# Tuning an antibody Fv against the helical face of a SnoaL-like protein

The surface this Fv covers is a mostly helical patch on a bacterial SnoaL-like domain-containing protein. It is rich in glutamate and aspartate, with a less polar stretch of alanine, threonine and leucine to one side.

Target sequence: MKASVINQNSANETLIRELYRIAEEQDTQGFVDLFAEDGYFWDVSAGTKYYGQDIGKTVDVYATAFPDMHRELYDLYVLENENTVVVELSLNGTHKGPLELPSGTIPATNKTMQTPCCDVFKIENGKIKSFHCYTAATILLGQLGIF

Starting Fv: VH: DVQLQESGPSLVKPSQTLSLTCSVTGDSIKRGKWSWIRKFPGNRLEYMGFVKYDDEIYYNPSLKSRISITRDTSKNQYYLDLNSVTTEDTATYYCANTGLRYWGQGTLVTVSA VL: DIVLTQSPATLSVTPGNSVSLSCRASQSIDIDLHWYQQKSHESPRLLIKYALLLASGIPSRFSGSGSGTDFTLSINSVETEDFGMYFCQQSDELPLTFGGGTKLEIK

This is the structural model for those sequences.
């Protein structure tokens, strides 16, 4: 695979960059629409998988907790022969609303996060089949003052 | 399912203020950006502006200080006010969500004496 | 403002044939170009995002290509429901701008 060509015209790269733009815009239905019918989002650090329209909850939860949420992409790796994209990024924002986690709800702390994350995507027929989100939860919770 | 619906008067006299409401269901205007677009006779589309989740505003410079876009999150509605209208403001007005993925049905506003 | 020029202004086609619609930007907009269909008395419907990405629920006979300043919407084997107006729209900078449209009509 030729990495230099990937940055210019790769359909898989375009799809994944669109996903982050849609998330930045807090366009919940647009986010859901990028997934295959049987696709899913796995919040790995929370241990929860989301299917269908429930995938939109992953945008809504963080947009509620961090209305100014911004994703800073550090590196994007396209593995064309594997239909795989991997992104290293940070999640940034100010904790202004409730953060609903499977373990409980964290009320707004007004603290800022700059939390490393690694996202792994598998793509089939121009749609996301799987999105595995590896958020550095220990760092996040520390930044919010939980421990 | 996101749905947007415009409402307001269909006839406005020159020099008056055109006021429209966009009612949103299936999503919350507390998040994202919420836009107004208009289509003139002859099929020309013009982006008018947005109001954002933090009340940040963008207005197309072509409308100068005549335009105001505001929102009421308790009603899940946002609004367009266009001051000092002329017959050249006759158009179909649309509201649209973030990314212009979902549009309302449009409302024709005619400006005439 | 970024000007989008669509050509041709009108395109007559017999159902079953394939067509291509052109959109040219006055400056490079990378892939920040989107395509909409609008039928009489309807609101615009999104077809293609970011030059290439087929929107949900849009038939696979629609496709997009291009980057920079030159973009193409292709319809493979036109169907009778495809007749109407087609607009391109850029999102590279504010204000967002639209092309003048291409009318697709039956020959």
């Amino acid at each position: 695979m030729k990495a230099s060509v990937i940055n210019q015209n790769s359909a898989n790269e375009t799809l994944i960059r669109e996903l982050y733009r849609i998330a930045e815009e807090q366009d919940t239905q647009g986010f859901v629409d990028l997934f295959a019918e049987d696709g899913y989002f796995w919040d790995v650090s929370a241990g929860t998988k989301y299917y269908g329209q429930d995938i939109g909850k992953t945008v809504d939860v963080y947009a509620t907790a961090f209305p100014d949420m911004h994703r800073e992409l550090y590196d994007l790796y396209v593995l064309e022969n594997e239909n795989t994209v991997v992104v290293e990024l940070s999640l940034n924002g100010t904790h202004k609303g409730p953060l609903e986690l499977p373990s409980g709800t964290i009320p707004a702390t007004n603290k800022t996060m700059q939390t490393p994350c690694c996202d792994v995507f598998k793509i089939e027929n121009g749609k996301i089949k799987s999105f595995h989100c590896y958020t550095a939860a220990t760092i996040l919770l520390g930044q919010l003052g939980i421990f | 399912d996101v749905q947007l619906q415009e409402s307001g008067p269909s006839l406005v006299k020159p020099s008056q203020t055109l006021s429209l409401t966009c009612s949103v269901t299936g999503d919350s205007i507390k998040r994202g950006k919420w836009s107004w677009i208009r289509k003139f006779p002859g099929n020309r589309l013009e982006y008018m502006g947005f109001v954002k989740y933090d009340d940040e505003i963008y207005y197309n410079p072509s409308l100068k200080s005549r335009i105001s876009i505001t929102r009421d999150t308790s009603k899940n509605q946002y609004y367009l006010d266009l001051n000092s209208v002329t017959t050249e403001d006759t158009a179909t007005y649309y509201c649209a969500n973030t990314g212009l993925r979902y549009w309302g049905q449009g409302t024709l506003v005619t400006v005439s004496a | 403002d970024i000007v989008l020029t669509q050509s041709p202004a009108t395109l007559s086609v017999t159902p079953g044939n394939s067509v291509s619609l052109s959109c040219r930007a006055s400056q490079s907009i990378d892939i920040d170009l989107h395509w909409y269909q609008q039928k009489s008395h309807e609101s615009p419907r999104l077809l293609i995002k970011y030059a290439l990405l087929l929107a949900s629920g849009i038939p696979s006979r629609f496709s997009g290509s291009g980057s920079g300043t030159d973009f193409t919407l292709s319809i493979n084997s036109v169907e009778t429901e495809d007749f109407g107006m087609y607009f391109c729209q850029q999102s590279d900078e504010l204000p967002l701008t639209f092309g003048g449209g291409t009318k697709l009509e039956i020959k």

All structures and binding effects described here come from computation, not from measurement. H: and L: mark the binder's heavy and light chains, and target residues have no prefix. Numbering runs sequentially along each chain and follows no antibody scheme. Each candidate is built on, and compared with, the best design so far, called the template.

## The heavy-chain loops and the acidic patch

Candidate 1 combines R to T at position H:101 with L to D at position L:53, and it is a poorer predicted binder. In the template, H:R101 in CDR-H3 forms salt bridges with target E18 and D27, while L:L53 in CDR-L2 rests against T14, L15 and E18. The candidate cannot be placed reliably, so its contacts are unknown. An aspartate beside E18 would plausibly trade nonpolar packing for repulsion, though the two effects are not separated here.

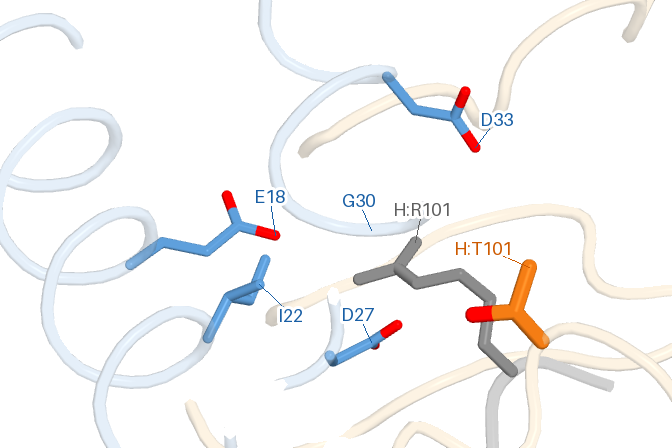
R to T at position H:101, with the old side chain gray, the new one orange, and target residues including E18, D27 and D33 blue. Dashes in these pictures mark polar contacts in a single prediction; the description keeps to bonds found in a majority of the models.

Candidate 2, with G to R at position H:32 and G to K at position H:99, ranks worse. H:G32 in CDR-H1 hydrogen bonds to target Q26 through its backbone, and H:G99 in CDR-H3 has no consistent contact. No trustworthy pose emerges. Positive charge suits an acidic surface in principle, but these glycines may allow loop shapes or a close approach that long side chains prevent.

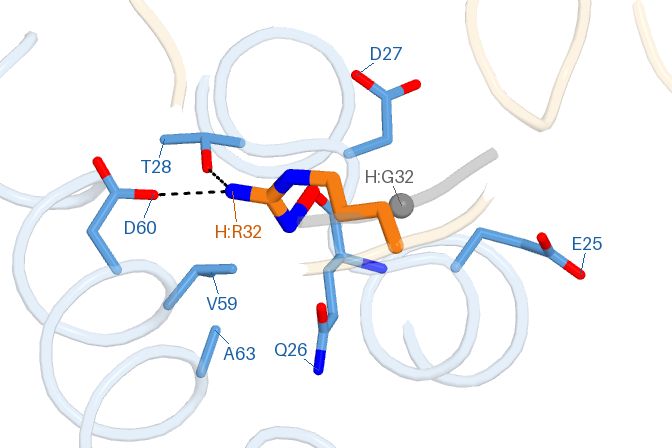
G to R at position H:32, near target E25, Q26 and D60.

Candidate 3 carries only T to K at position H:98 and underperforms in silico. The threonine, in CDR-H3, lies against target E25 and D27. The lysine's contacts are unresolved, but it is probably too long for this spot, despite the acids nearby.

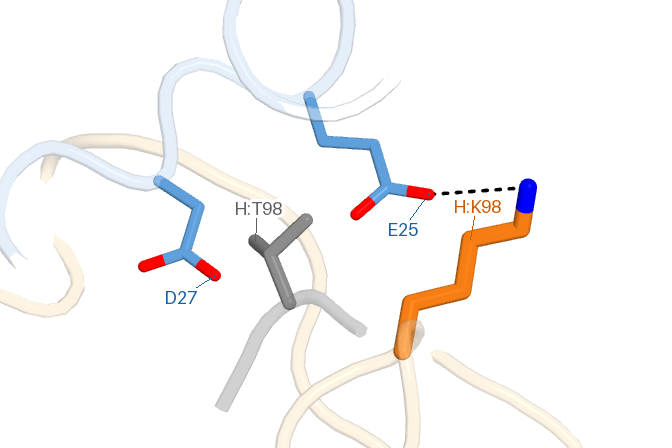
T to K at position H:98, beside target E25 and D27.

Candidate 4 pairs Y to N at position H:53 with R to Y at position H:101 and is expected to be a weaker binder. H:Y53 in CDR-H2 touches target P67 and D68 and hydrogen bonds to the P67 backbone. Asparagine offers less packing surface, and tyrosine cannot reproduce the salt bridges of H:R101. Either could matter, and there is no dependable model of the complex to consult. The starting Fv remains the template.

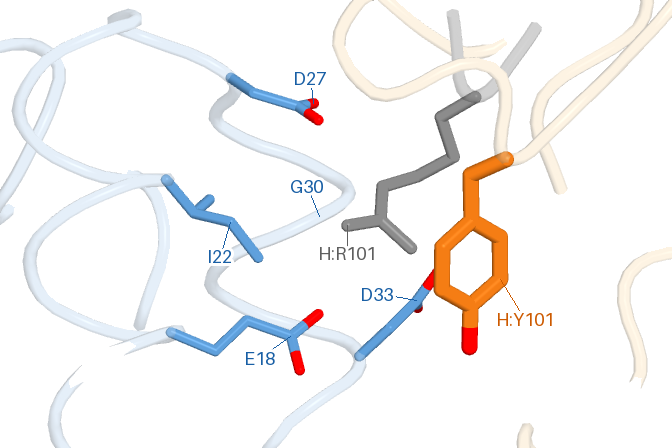
R to Y at position H:101, with target E18, D27 and D33.

## CDR-H2 and the light-chain loops

Candidate 5 makes two replacements, I to V at position H:29 and I to L at position L:31, and is predicted to bind better. Neither residue at H:29, in CDR-H1, keeps contact with the target. In CDR-L1, L:I31 only grazes target T14, whereas the leucine settles against N9.

The heavy chain adjusts too. H:G32 gains a backbone-to-backbone hydrogen bond with target E25, H:Y53 leaves P67 for E25, and H:R31 loses touch with A63. L:Y50 picks up T14. Small changes in shape may improve how the Fv sits, although neither replacement can be credited alone. Both enter the template.

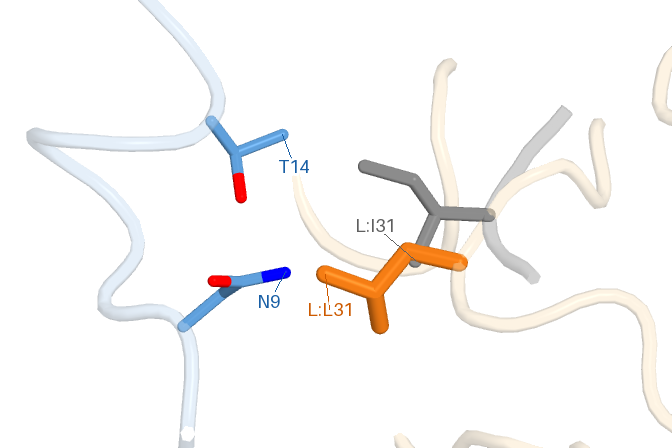
I to L at position L:31, with target N9 and T14.

Candidate 6, with Y to L at position H:53 and Y to Q at position L:50, ranks about the same. The leucine contacts target P67 instead of E25 and Q26. The glutamine, in CDR-L2, still lies along T14 and E18, but hydrogen bonds to R21 where the tyrosine bonds to E18. Elsewhere, L:K49 gains a salt bridge with E18, while the hydrogen bonds from H:G32 to E25 and from H:R31 to T64 disappear. Gains and losses seem to cancel, and the template stays.

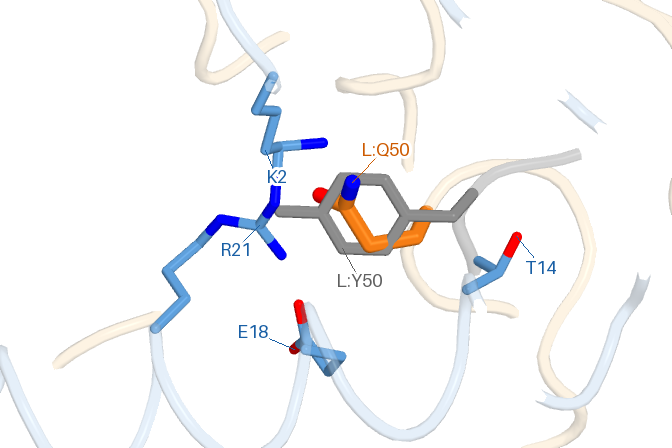
Y to Q at position L:50, facing target T14, E18 and R21.

Candidate 7 brings Y to F at position H:53 and D to E at position L:92, and it outperforms the template in silico. Phenylalanine keeps the tyrosine's packing against target E25 and Q26, suggesting that the hydroxyl is dispensable. In CDR-L3, L:D92 has a salt bridge with target K2, but the glutamate finds no lasting partner. These contacts do not explain the gain. Both replacements are carried forward.

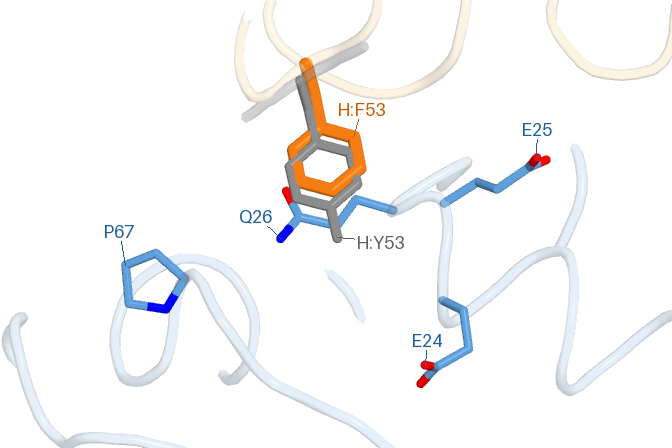
Y to F at position H:53, near target E25, Q26 and P67.

## CDR-H1 and its neighbours

With R to I at position H:31 and F to S at position H:53, candidate 8 is a poorer predicted binder. H:R31 leans on target Q26, pairs with the charge of D60 and hydrogen bonds to T64, while isoleucine merely touches D60. Serine exchanges the ring's packing for a hydrogen bond to Q26. The Fv shifts and loses the bond between H:G32 and E25. New salt bridges, from H:R101 to D33 and from L:D32 to R21, apparently fail to compensate.

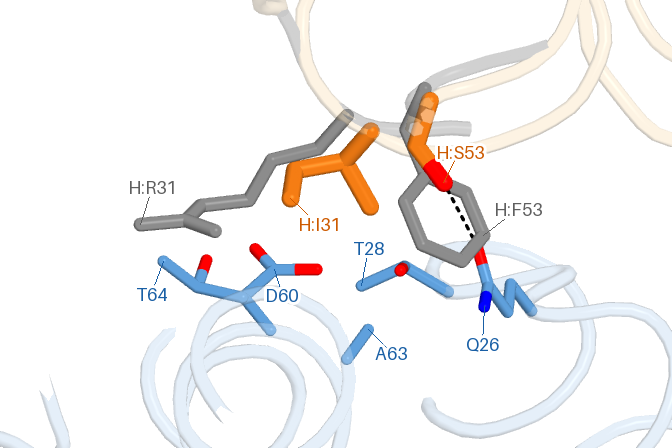
R to I at position H:31 and F to S at position H:53, with the old binder overlaid on the new pose near target Q26, D60 and T64.

Candidate 9 has K to R at position H:33 and F to L at position H:53, and it ranks far worse. Both original residues meet target E25, the lysine through a salt bridge and the ring through packing. The new complex is too uncertain to read. Arginine keeps the charge but is bulkier, so reshaping both partners of E25 at once may spoil the fit.

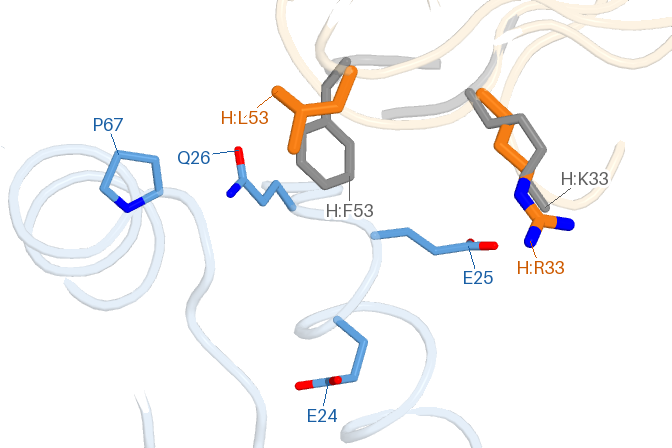
K to R at position H:33 and F to L at position H:53, overlaid on the template's pose beside target E25 and Q26.

Candidate 10, carrying R to Y at position H:31 and Y to K at position H:102, is expected to be a much weaker binder. It removes the charge that pairs with target D60, along with the CDR-H3 tyrosine that hydrogen bonds to D33. No reliable pose shows what the new residues do, and both losses could contribute.

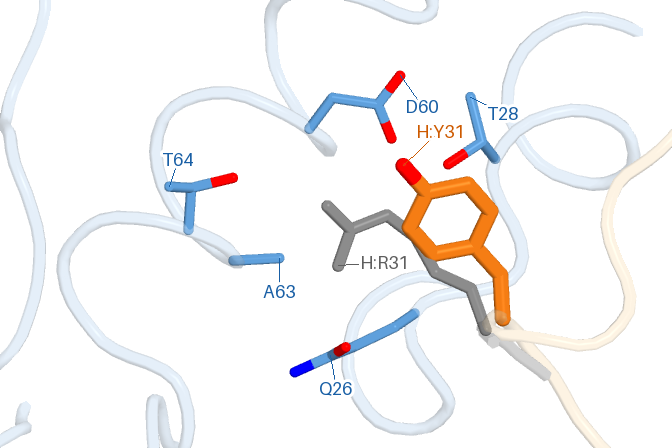
R to Y at position H:31, overlaid on the template's pose near target Q26, D60 and T64.

Candidate 11 is the single replacement R to G at position H:31, and it is predicted to bind far worse. Its placement is uncertain, but glycine has no side chain to reach target Q26, D60 or T64, and it may also loosen the loop. This isolates the arginine's importance and suggests that its loss also hurts candidates 8 and 10.

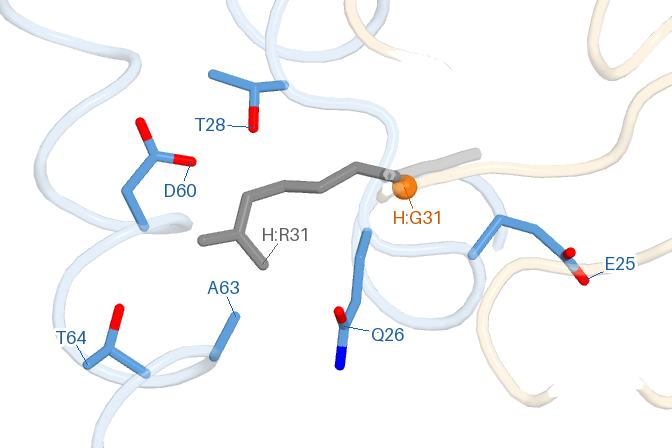
R to G at position H:31, with target Q26, D60 and T64.

Candidate 12 changes D to L at position H:27 and underperforms in silico. H:D27 sits close to the target's own D27, so removing its charge might be expected to help. The leucine only brushes Q29, and framework residue H:V2 loses its contact with that glutamine, while H:R101 and L:K49 gain salt bridges with D33 and E18, respectively. The contacts give no clear explanation, though the aspartate may support the loop's shape. Candidate 7 remains the template.

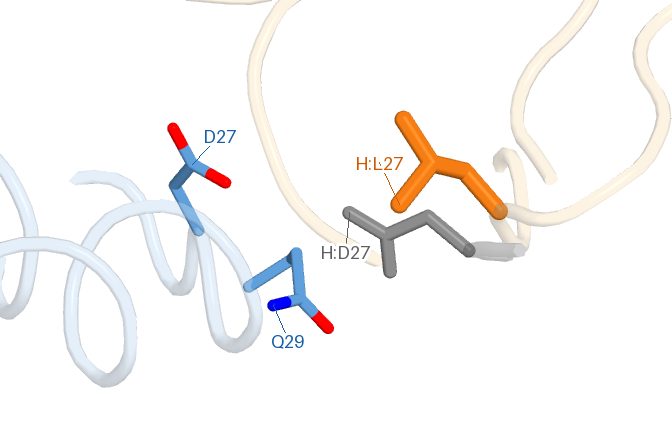
D to L at position H:27, near target D27 and Q29.

## Around CDR-L2

Candidate 13 joins F to L at position H:53 with S to N at position L:56 and is a far poorer predicted binder. The template's ring covers target E25 and Q26, and its serine hydrogen bonds to K127. The new contacts cannot be assigned. Leucine at H:53 appears in two large setbacks but also in the neutral candidate 6, so its effect may depend on context, and the asparagine may share the blame.

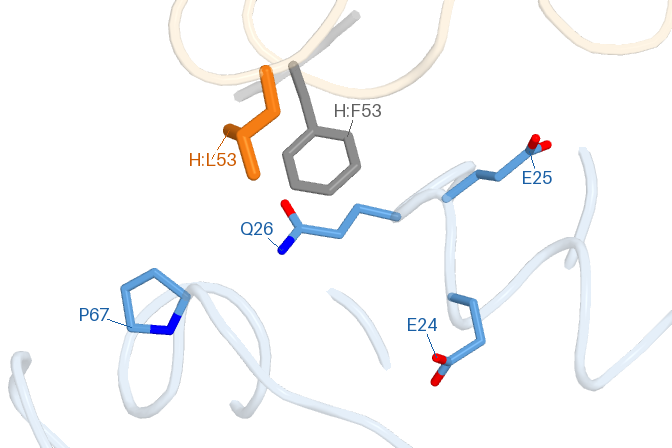
F to L at position H:53, overlaid on the template's pose near target E25, Q26 and P67.

Candidate 14, with R to T at position H:101 and S to A at position L:56, ranks roughly level with the template and is not kept. The salt bridge to target D27 and the hydrogen bond to K127 give way to glancing contacts with D33 and K127. Other contacts may compensate: H:G32 bonds to the Q26 backbone, H:Y102 meets Q29, and L:K49 pairs with E18. Since threonine is tolerated here, the aspartate at L:53 becomes the likelier problem in candidate 1, although the templates differ.

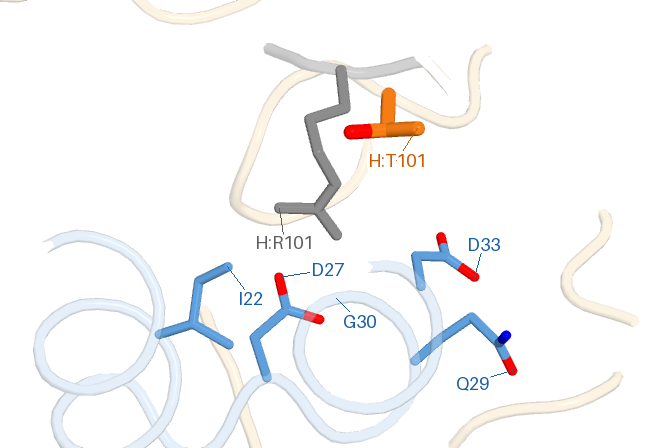
R to T at position H:101, with target D27, Q29 and D33.

Candidate 15 carries A to V at position L:51 and is predicted to bind better. Neither side chain makes a persistent target contact, so any explanation is indirect. The larger valine may steady CDR-L2, whose neighbouring residues lie on the target helix. It is carried forward.

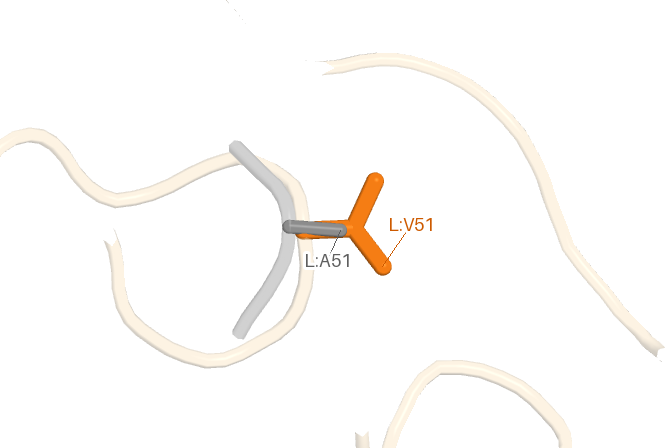
A to V at position L:51, with no target residue close enough to draw.

## The whole interface

Candidate 15 is the best design overall and ranks far better than the start, with moderate confidence in its predicted interface. It differs from the starting Fv in having H:V29, H:F53, L:L31, L:V51 and L:E92.

Final Fv: VH: DVQLQESGPSLVKPSQTLSLTCSVTGDSVKRGKWSWIRKFPGNRLEYMGFVKFDDEIYYNPSLKSRISITRDTSKNQYYLDLNSVTTEDTATYYCANTGLRYWGQGTLVTVSA VL: DIVLTQSPATLSVTPGNSVSLSCRASQSIDLDLHWYQQKSHESPRLLIKYVLLLASGIPSRFSGSGSGTDFTLSINSVETEDFGMYFCQQSEELPLTFGGGTKLEIK

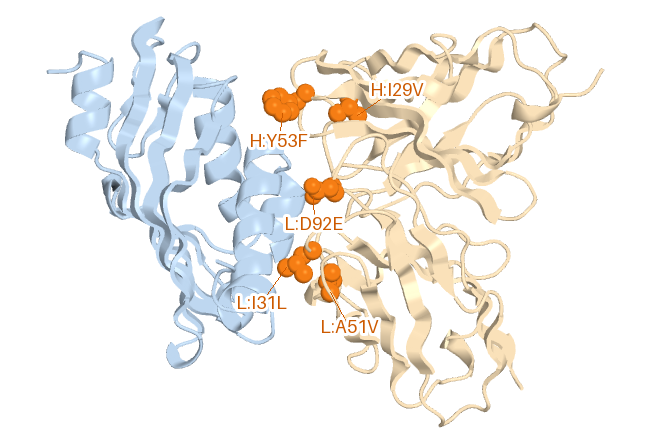
The final complex, with the target pale blue, the binder pale orange and the side chains that differ from the start as orange spheres.

The predictions most clearly favor arginine at H:31, facing target Q26 and D60. Around E25, they favor a compact threonine at H:98 and, on evidence from paired replacements, glycine at H:32, lysine at H:33 and an aromatic ring at H:53. On the light chain, the modelled interface uses aromatic and nonpolar side chains, L:Y50, L:L52 and L:L53, along the target from S10 to R21, with valine preferred to alanine at L:51. The polar contacts of H:R101 and L:S56 look more negotiable.

The predictions argue against adding long basic side chains simply because the target is acidic, against leucine at H:27 and, more tentatively, against an acid at L:53. They favor keeping the charge pairs of CDR-H1 and making conservative replacements in and around the contact loops.